The binding site on this DUF4286 family protein posed a mixed chemical problem: exposed valines and prolines lay among charged side chains and backbone polar groups. A binder covering such a surface has to bury hydrocarbon while compensating polar groups for the water they lose. Here the binder was a nanobody. All structures and outcomes below were predicted by computation, and none was checked by experiment.

Target sequence: MAKWLLLVHTECTDPAREAEFNQWYDKTHLPDVLETPGFVRAIRYVNTDPEAVPGKFLAAYEIETEDIERTMATLRERLAKLKEAGRYSDLLVRVSWAVYREISSLTG

Starting nanobody: DVQLVESGGGLVQPGGSLRLSCAASESILRRYVMAWYRQGPGEQRELVAVITPDGSTHYADSVKGRFTISRDNAKNMVYLLMSNLRPEDTAVYYCNRLNRGPWGQGTQVTVSS

Numbering runs sequentially along each chain rather than following an antibody scheme, and residues belong to the binder unless assigned to the target. Each design was made from, and compared with, the best so far, called the working design.

## Design 1: Tyr32Met and Pro53Asp

Tyr32Met in CDR1 and Pro53Asp in CDR2 greatly reduced predicted binding. Tyr32 had hydrogen-bonded to the target's Ala52 backbone and rested against its Val53 and Pro54, while Pro53 had grazed target Val95. The variant could not be placed reliably, perhaps because it lost the ring or brought charge near a valine.

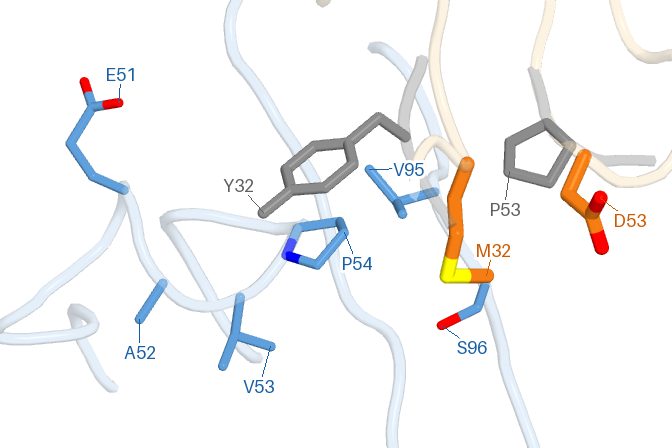
Tyr32Met and Pro53Asp near target Ala52, Val53, Pro54 and Val95, with old side chains gray, new ones orange and target residues blue. These views use one predicted model apiece and draw its polar contacts as dashes; the text follows the consensus of the predictions, so the two can differ.

## Design 2: Tyr32Trp and Ser56Gly

With Tyr32Trp and Ser56Gly, predicted binding was essentially unchanged. Tryptophan lost the hydrogen bond but still covered target Val53 and Pro54, suggesting that the aromatic face mattered more than the hydroxyl. Position 56 in CDR2 made no lasting contact either way. The starting nanobody remained the working design.

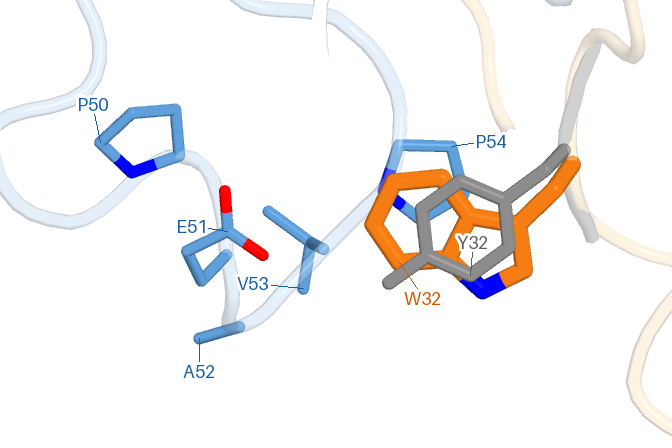
Tyr32Trp beside target Ala52, Val53 and Pro54.

## Design 3: Arg31Leu and Leu98Tyr

Arg31Leu in CDR1 with Leu98Tyr in CDR3 was far inferior by the score. Arg31 had lain against target Pro54, and Leu98 had brushed target Glu11, Thr13 and Val93. Tyrosine may have been too bulky there, but no dependable complex emerged to show it.

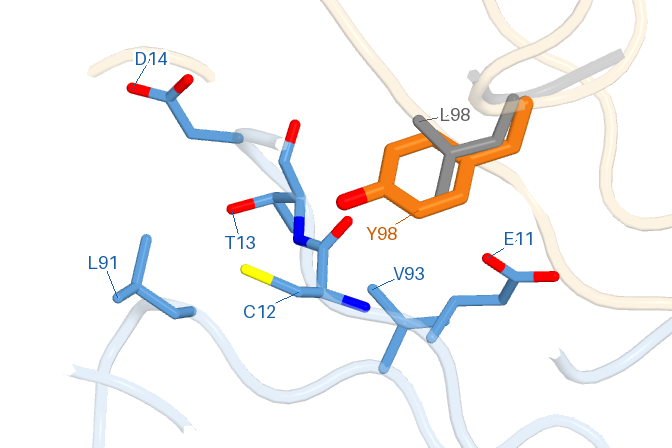
Leu98Tyr, overlaid on the earlier design's pose, near target Glu11, Thr13 and Val93.

## Design 4: Tyr32Trp and Val33Pro

Tyr32Trp and Val33Pro improved predicted binding, and both entered the working design. Trp32 lay across target Ala52, Val53 and Pro54. Pro33 kept valine's contact with target Val95 but gave up target Val93, which Leu98 now met. Arg100 gained packing against target Pro50, while Arg31 eased away from target Pro54.

Since Tyr32Trp had brought no gain in Design 2, proline probably contributed, perhaps by restricting the loop's shape, although it was never tried alone.

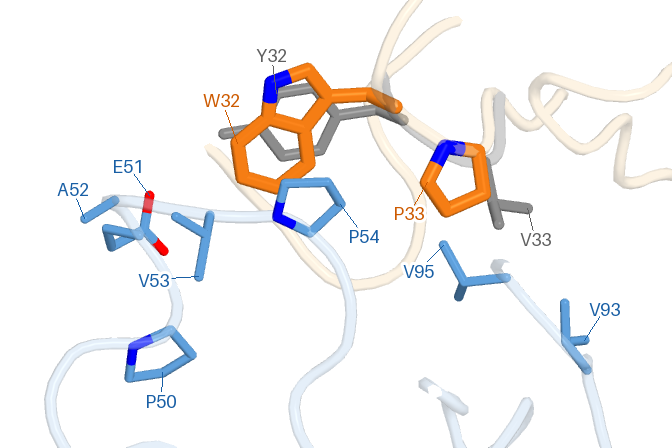
Tyr32Trp and Val33Pro with target Ala52, Val53, Pro54, Val93 and Val95.

## Design 5: Arg31Ile and Leu98Ile

The design carrying Arg31Ile and Leu98Ile was superior by the score and became the working design. Ile31 settled against target Pro54, which arginine had only skimmed. Ile98 retained leucine's contacts with target Glu11 and Val93, and Arg100 lost its packing against target Pro50. A compact hydrocarbon plausibly suited the proline ring, but neither substitution was isolated.

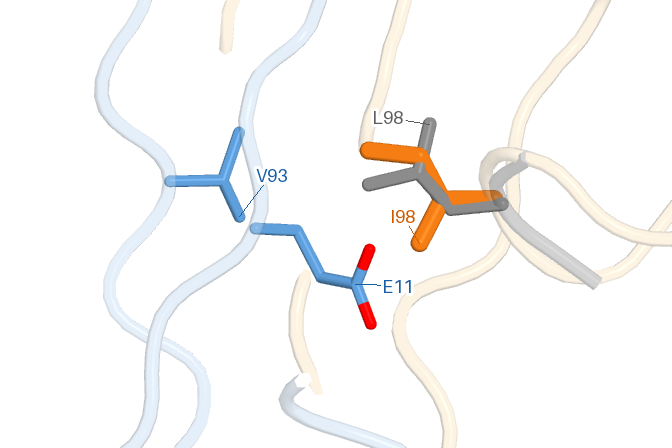
Leu98Ile beside target Glu11 and Val93.

## Design 6: Asn99Ser and Arg100Tyr

The predicted effect of Asn99Ser and Arg100Tyr, both in CDR3, was strongly negative. Asn99 had hydrogen-bonded to the target's Glu11 and Cys12 backbone and touched its Pro15. Arg100 had formed a salt bridge with target Glu11, hydrogen-bonded to the backbone of target Pro50 and Val53, and leaned on target Glu51. Serine has less reach and tyrosine no positive charge, which may explain why no reliable complex was found.

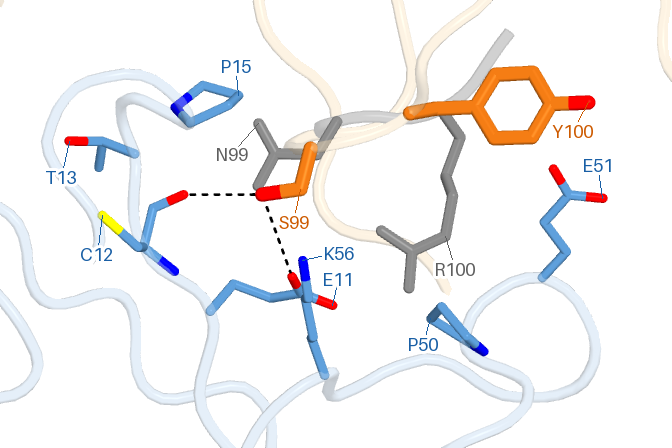
Asn99Ser and Arg100Tyr near target Glu11, Cys12, Pro15, Pro50 and Glu51.

## Design 7: Arg97Phe and Asn99Lys

Arg97Phe with Asn99Lys sharply reduced predicted binding. Arg97 in CDR3 had only grazed target Glu51, whereas Asn99 had made hydrogen bonds that the longer lysine might not reproduce. The variant's placement was too uncertain to assign new contacts.

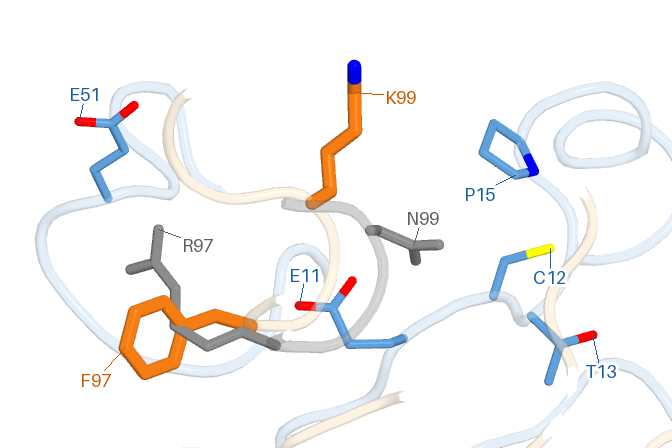
Arg97Phe and Asn99Lys with target Glu11, Cys12, Pro15 and Glu51.

## Design 8: His58Asn and Asn99Tyr

His58Asn and Asn99Tyr left predicted binding about the same and were not kept. In CDR2, His58 had rested on target Thr13, whereas Asn58 merely brushed target Lys83. Tyr99 stayed against target Pro15 but lost asparagine's hydrogen bonds. Gains elsewhere may have compensated: Tyr37 hydrogen-bonded to the target's Thr13 backbone, the Gly101 backbone bonded to target Glu51, and Arg100 packed against target Pro50.

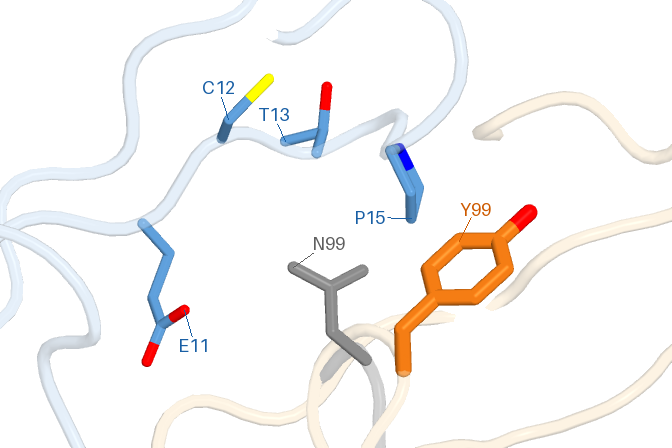
Asn99Tyr beside target Glu11, Cys12, Thr13 and Pro15.

## Design 9: Pro33Thr and Ile98Arg

Together, Pro33Thr and Ile98Arg had a large negative predicted effect. Pro33 had contacted target Val95, and Ile98 target Glu11 and Val93. Arginine could in principle pair with the glutamate, but no credible binding arrangement appeared. More polar side chains probably suited the valines poorly.

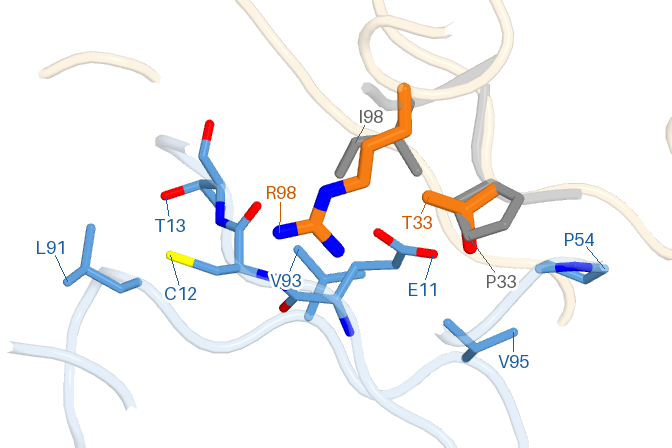
Pro33Thr and Ile98Arg, overlaid on the earlier design's pose, near target Glu11, Val93 and Val95.

## Design 10: Thr52Asp and Asn99Arg

Thr52Asp with Asn99Arg was much inferior by the score. Thr52 in CDR2 had lightly touched target Val93 and Arg94. Aspartate may have been costly to bury there, or arginine too long for Asn99's place by target Cys12. Without a trustworthy complex, the cause stayed open.

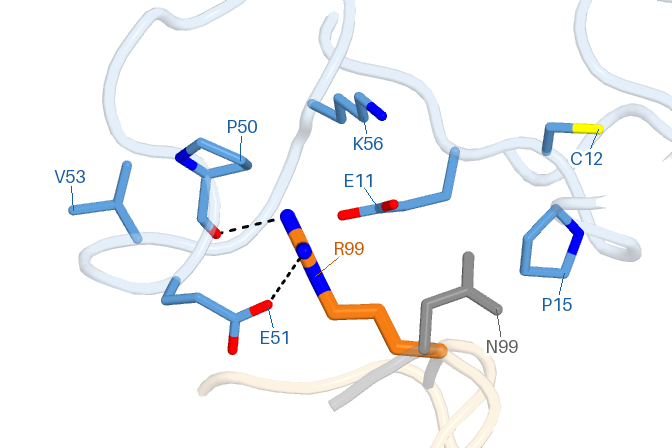
Asn99Arg with target Glu11, Cys12, Pro15 and Lys56.

## Design 11: Trp32Glu and Asn99His

After Trp32Glu and Asn99His, predicted binding was greatly reduced. The variant had no well-defined position on the target. Glutamate was presumably a poor replacement for a ring covering target Ala52, Val53 and Pro54, and histidine may have disturbed the hydrogen bonds at position 99.

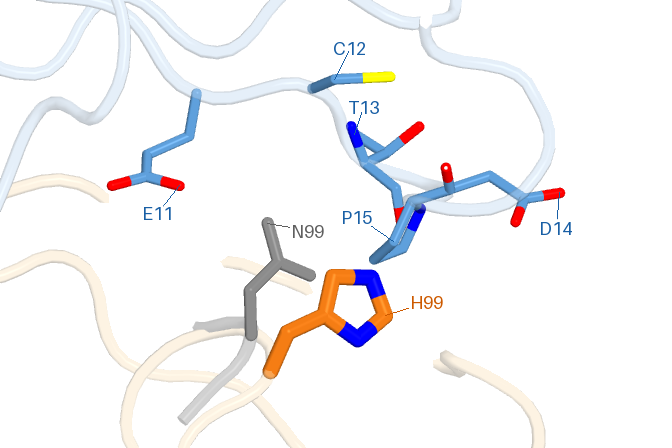
Asn99His, overlaid on the earlier design's pose, near target Glu11, Cys12 and Pro15.

## Design 12: Ile31Ala and Trp32Thr

Ile31Ala and Trp32Thr gave a strongly negative predicted effect. Both shrank side chains that had met target Pro54, and the complex could no longer be modelled with confidence. Too little nonpolar surface may have remained to cover that target loop.

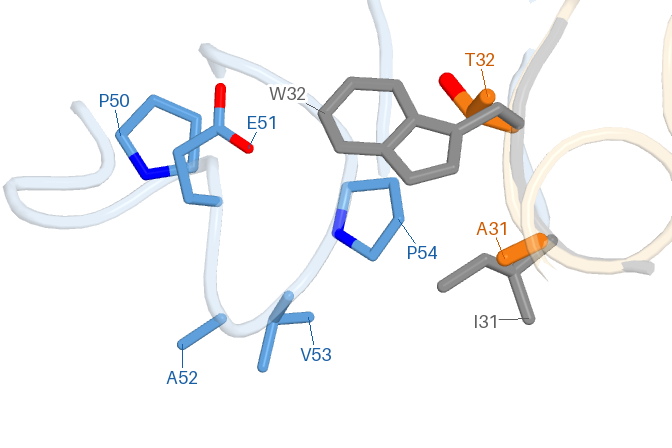
Ile31Ala and Trp32Thr beside target Ala52, Val53 and Pro54.

## Design 13: Ile31Ser and Arg97Leu

Combining Ile31Ser with Arg97Leu produced a far inferior design by the score. Ser31 only skimmed target Pro54 and Val95, and Leu97 lost arginine's slight contact with target Glu51. Poorer coverage of the proline, or loss of positive charge near the glutamate, could have been responsible.

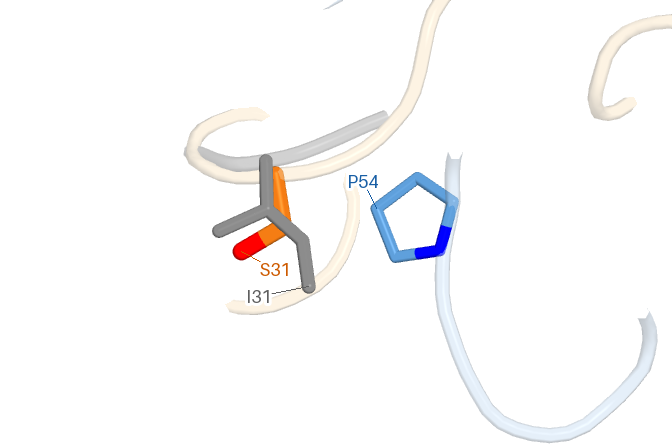
Ile31Ser next to target Pro54.

## Design 14: Val50Trp and Arg100Glu

Val50Trp and Arg100Glu severely reduced predicted binding. Val50 in CDR2 had sat against target Val93, where tryptophan may not have fitted. Glutamate at position 100 would be expected to repel target Glu11, arginine's former partner. No reliable structure was available to check either idea.

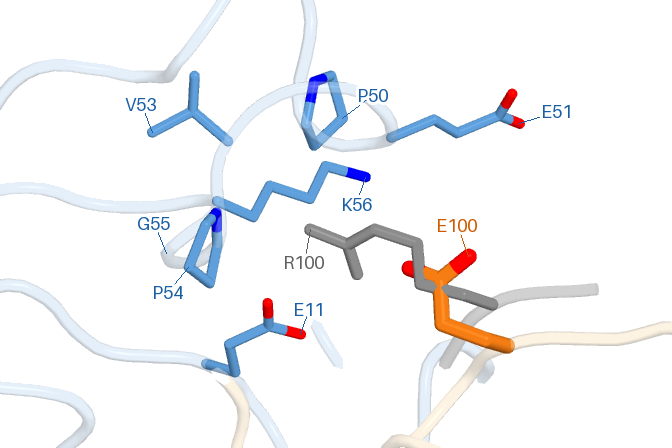
Arg100Glu near target Glu11, Pro50, Glu51 and Val53.

## Design 15: Ile31His and Asn99Asp

For Ile31His and Asn99Asp, the predicted effect was large and negative. His31 kept only a glancing contact with target Pro54. Asp99 still touched target Pro15 and formed a salt bridge with target Lys56, but lost asparagine's hydrogen bonds and approached the like-charged target Glu18. Arg97 also gained a salt bridge with target Glu51, and Arg100 packed against target Pro50. Apparently the new ion pairs could not repay the losses.

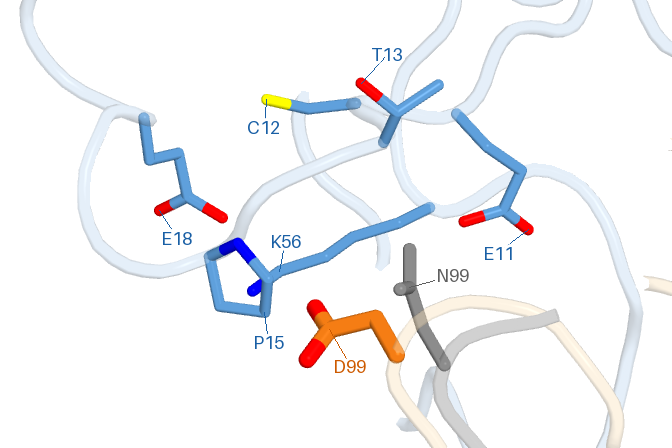
Asn99Asp among target Glu11, Cys12, Pro15, Glu18 and Lys56.

## Design 16: Thr52Asp and Arg100Ile

Thr52Asp with Arg100Ile was far inferior by the score. Isoleucine could supply neither arginine's salt bridge to target Glu11 nor its side-chain hydrogen bonds, and no convincing complex resulted. Aspartate near target Val93 may also have contributed, as it may have in Design 10.

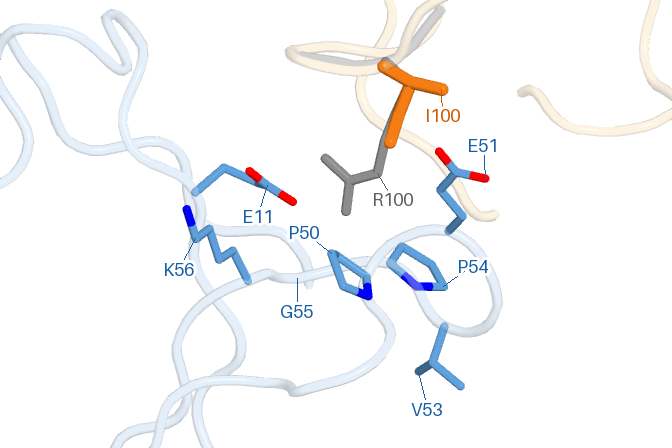
Arg100Ile near target Glu11, Pro50, Glu51 and Val53.

## What the predictions favored

Design 5 was the best overall, carrying Arg31Ile, Tyr32Trp, Val33Pro and Leu98Ile. It was far superior to the start by the score, although its modelled interface was only moderately confident.

Final nanobody: DVQLVESGGGLVQPGGSLRLSCAASESILRIWPMAWYRQGPGEQRELVAVITPDGSTHYADSVKGRFTISRDNAKNMVYLLMSNLRPEDTAVYYCNRINRGPWGQGTQVTVSS

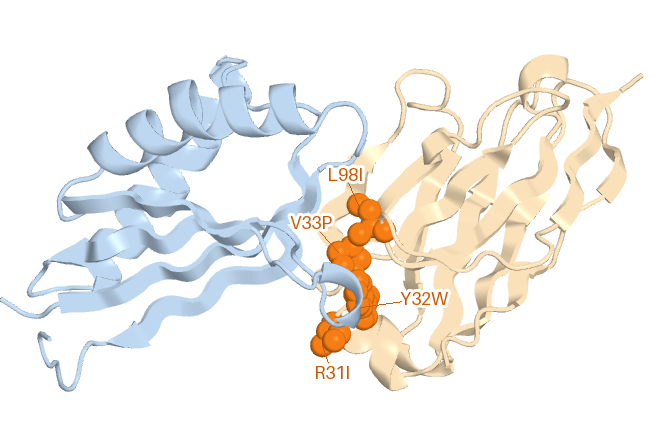
The whole final complex, with the target pale blue, the binder pale orange and side chains that differ from the start as orange spheres.

Because substitutions came in pairs, preferences at single positions remained inferences. The predictions favored nonpolar coverage from CDR1: isoleucine at 31 and an aromatic ring at 32 around target Pro54, with proline at 33 against target Val95. Val50 and Ile98 supplied moderately sized hydrocarbon against target Val93, while Leu47 and His58 covered target Thr13.

On the polar side, the predictions favored arginine at 100, bridging target Glu11 and the nearby backbone, and neutral asparagine at 99, where tyrosine was tolerated in one pairing. They argued against charge at 99, small or polar residues at 31 and 32, bulky residues at 50 and 98, aspartate at 52, and giving up the arginine at 97 or 100.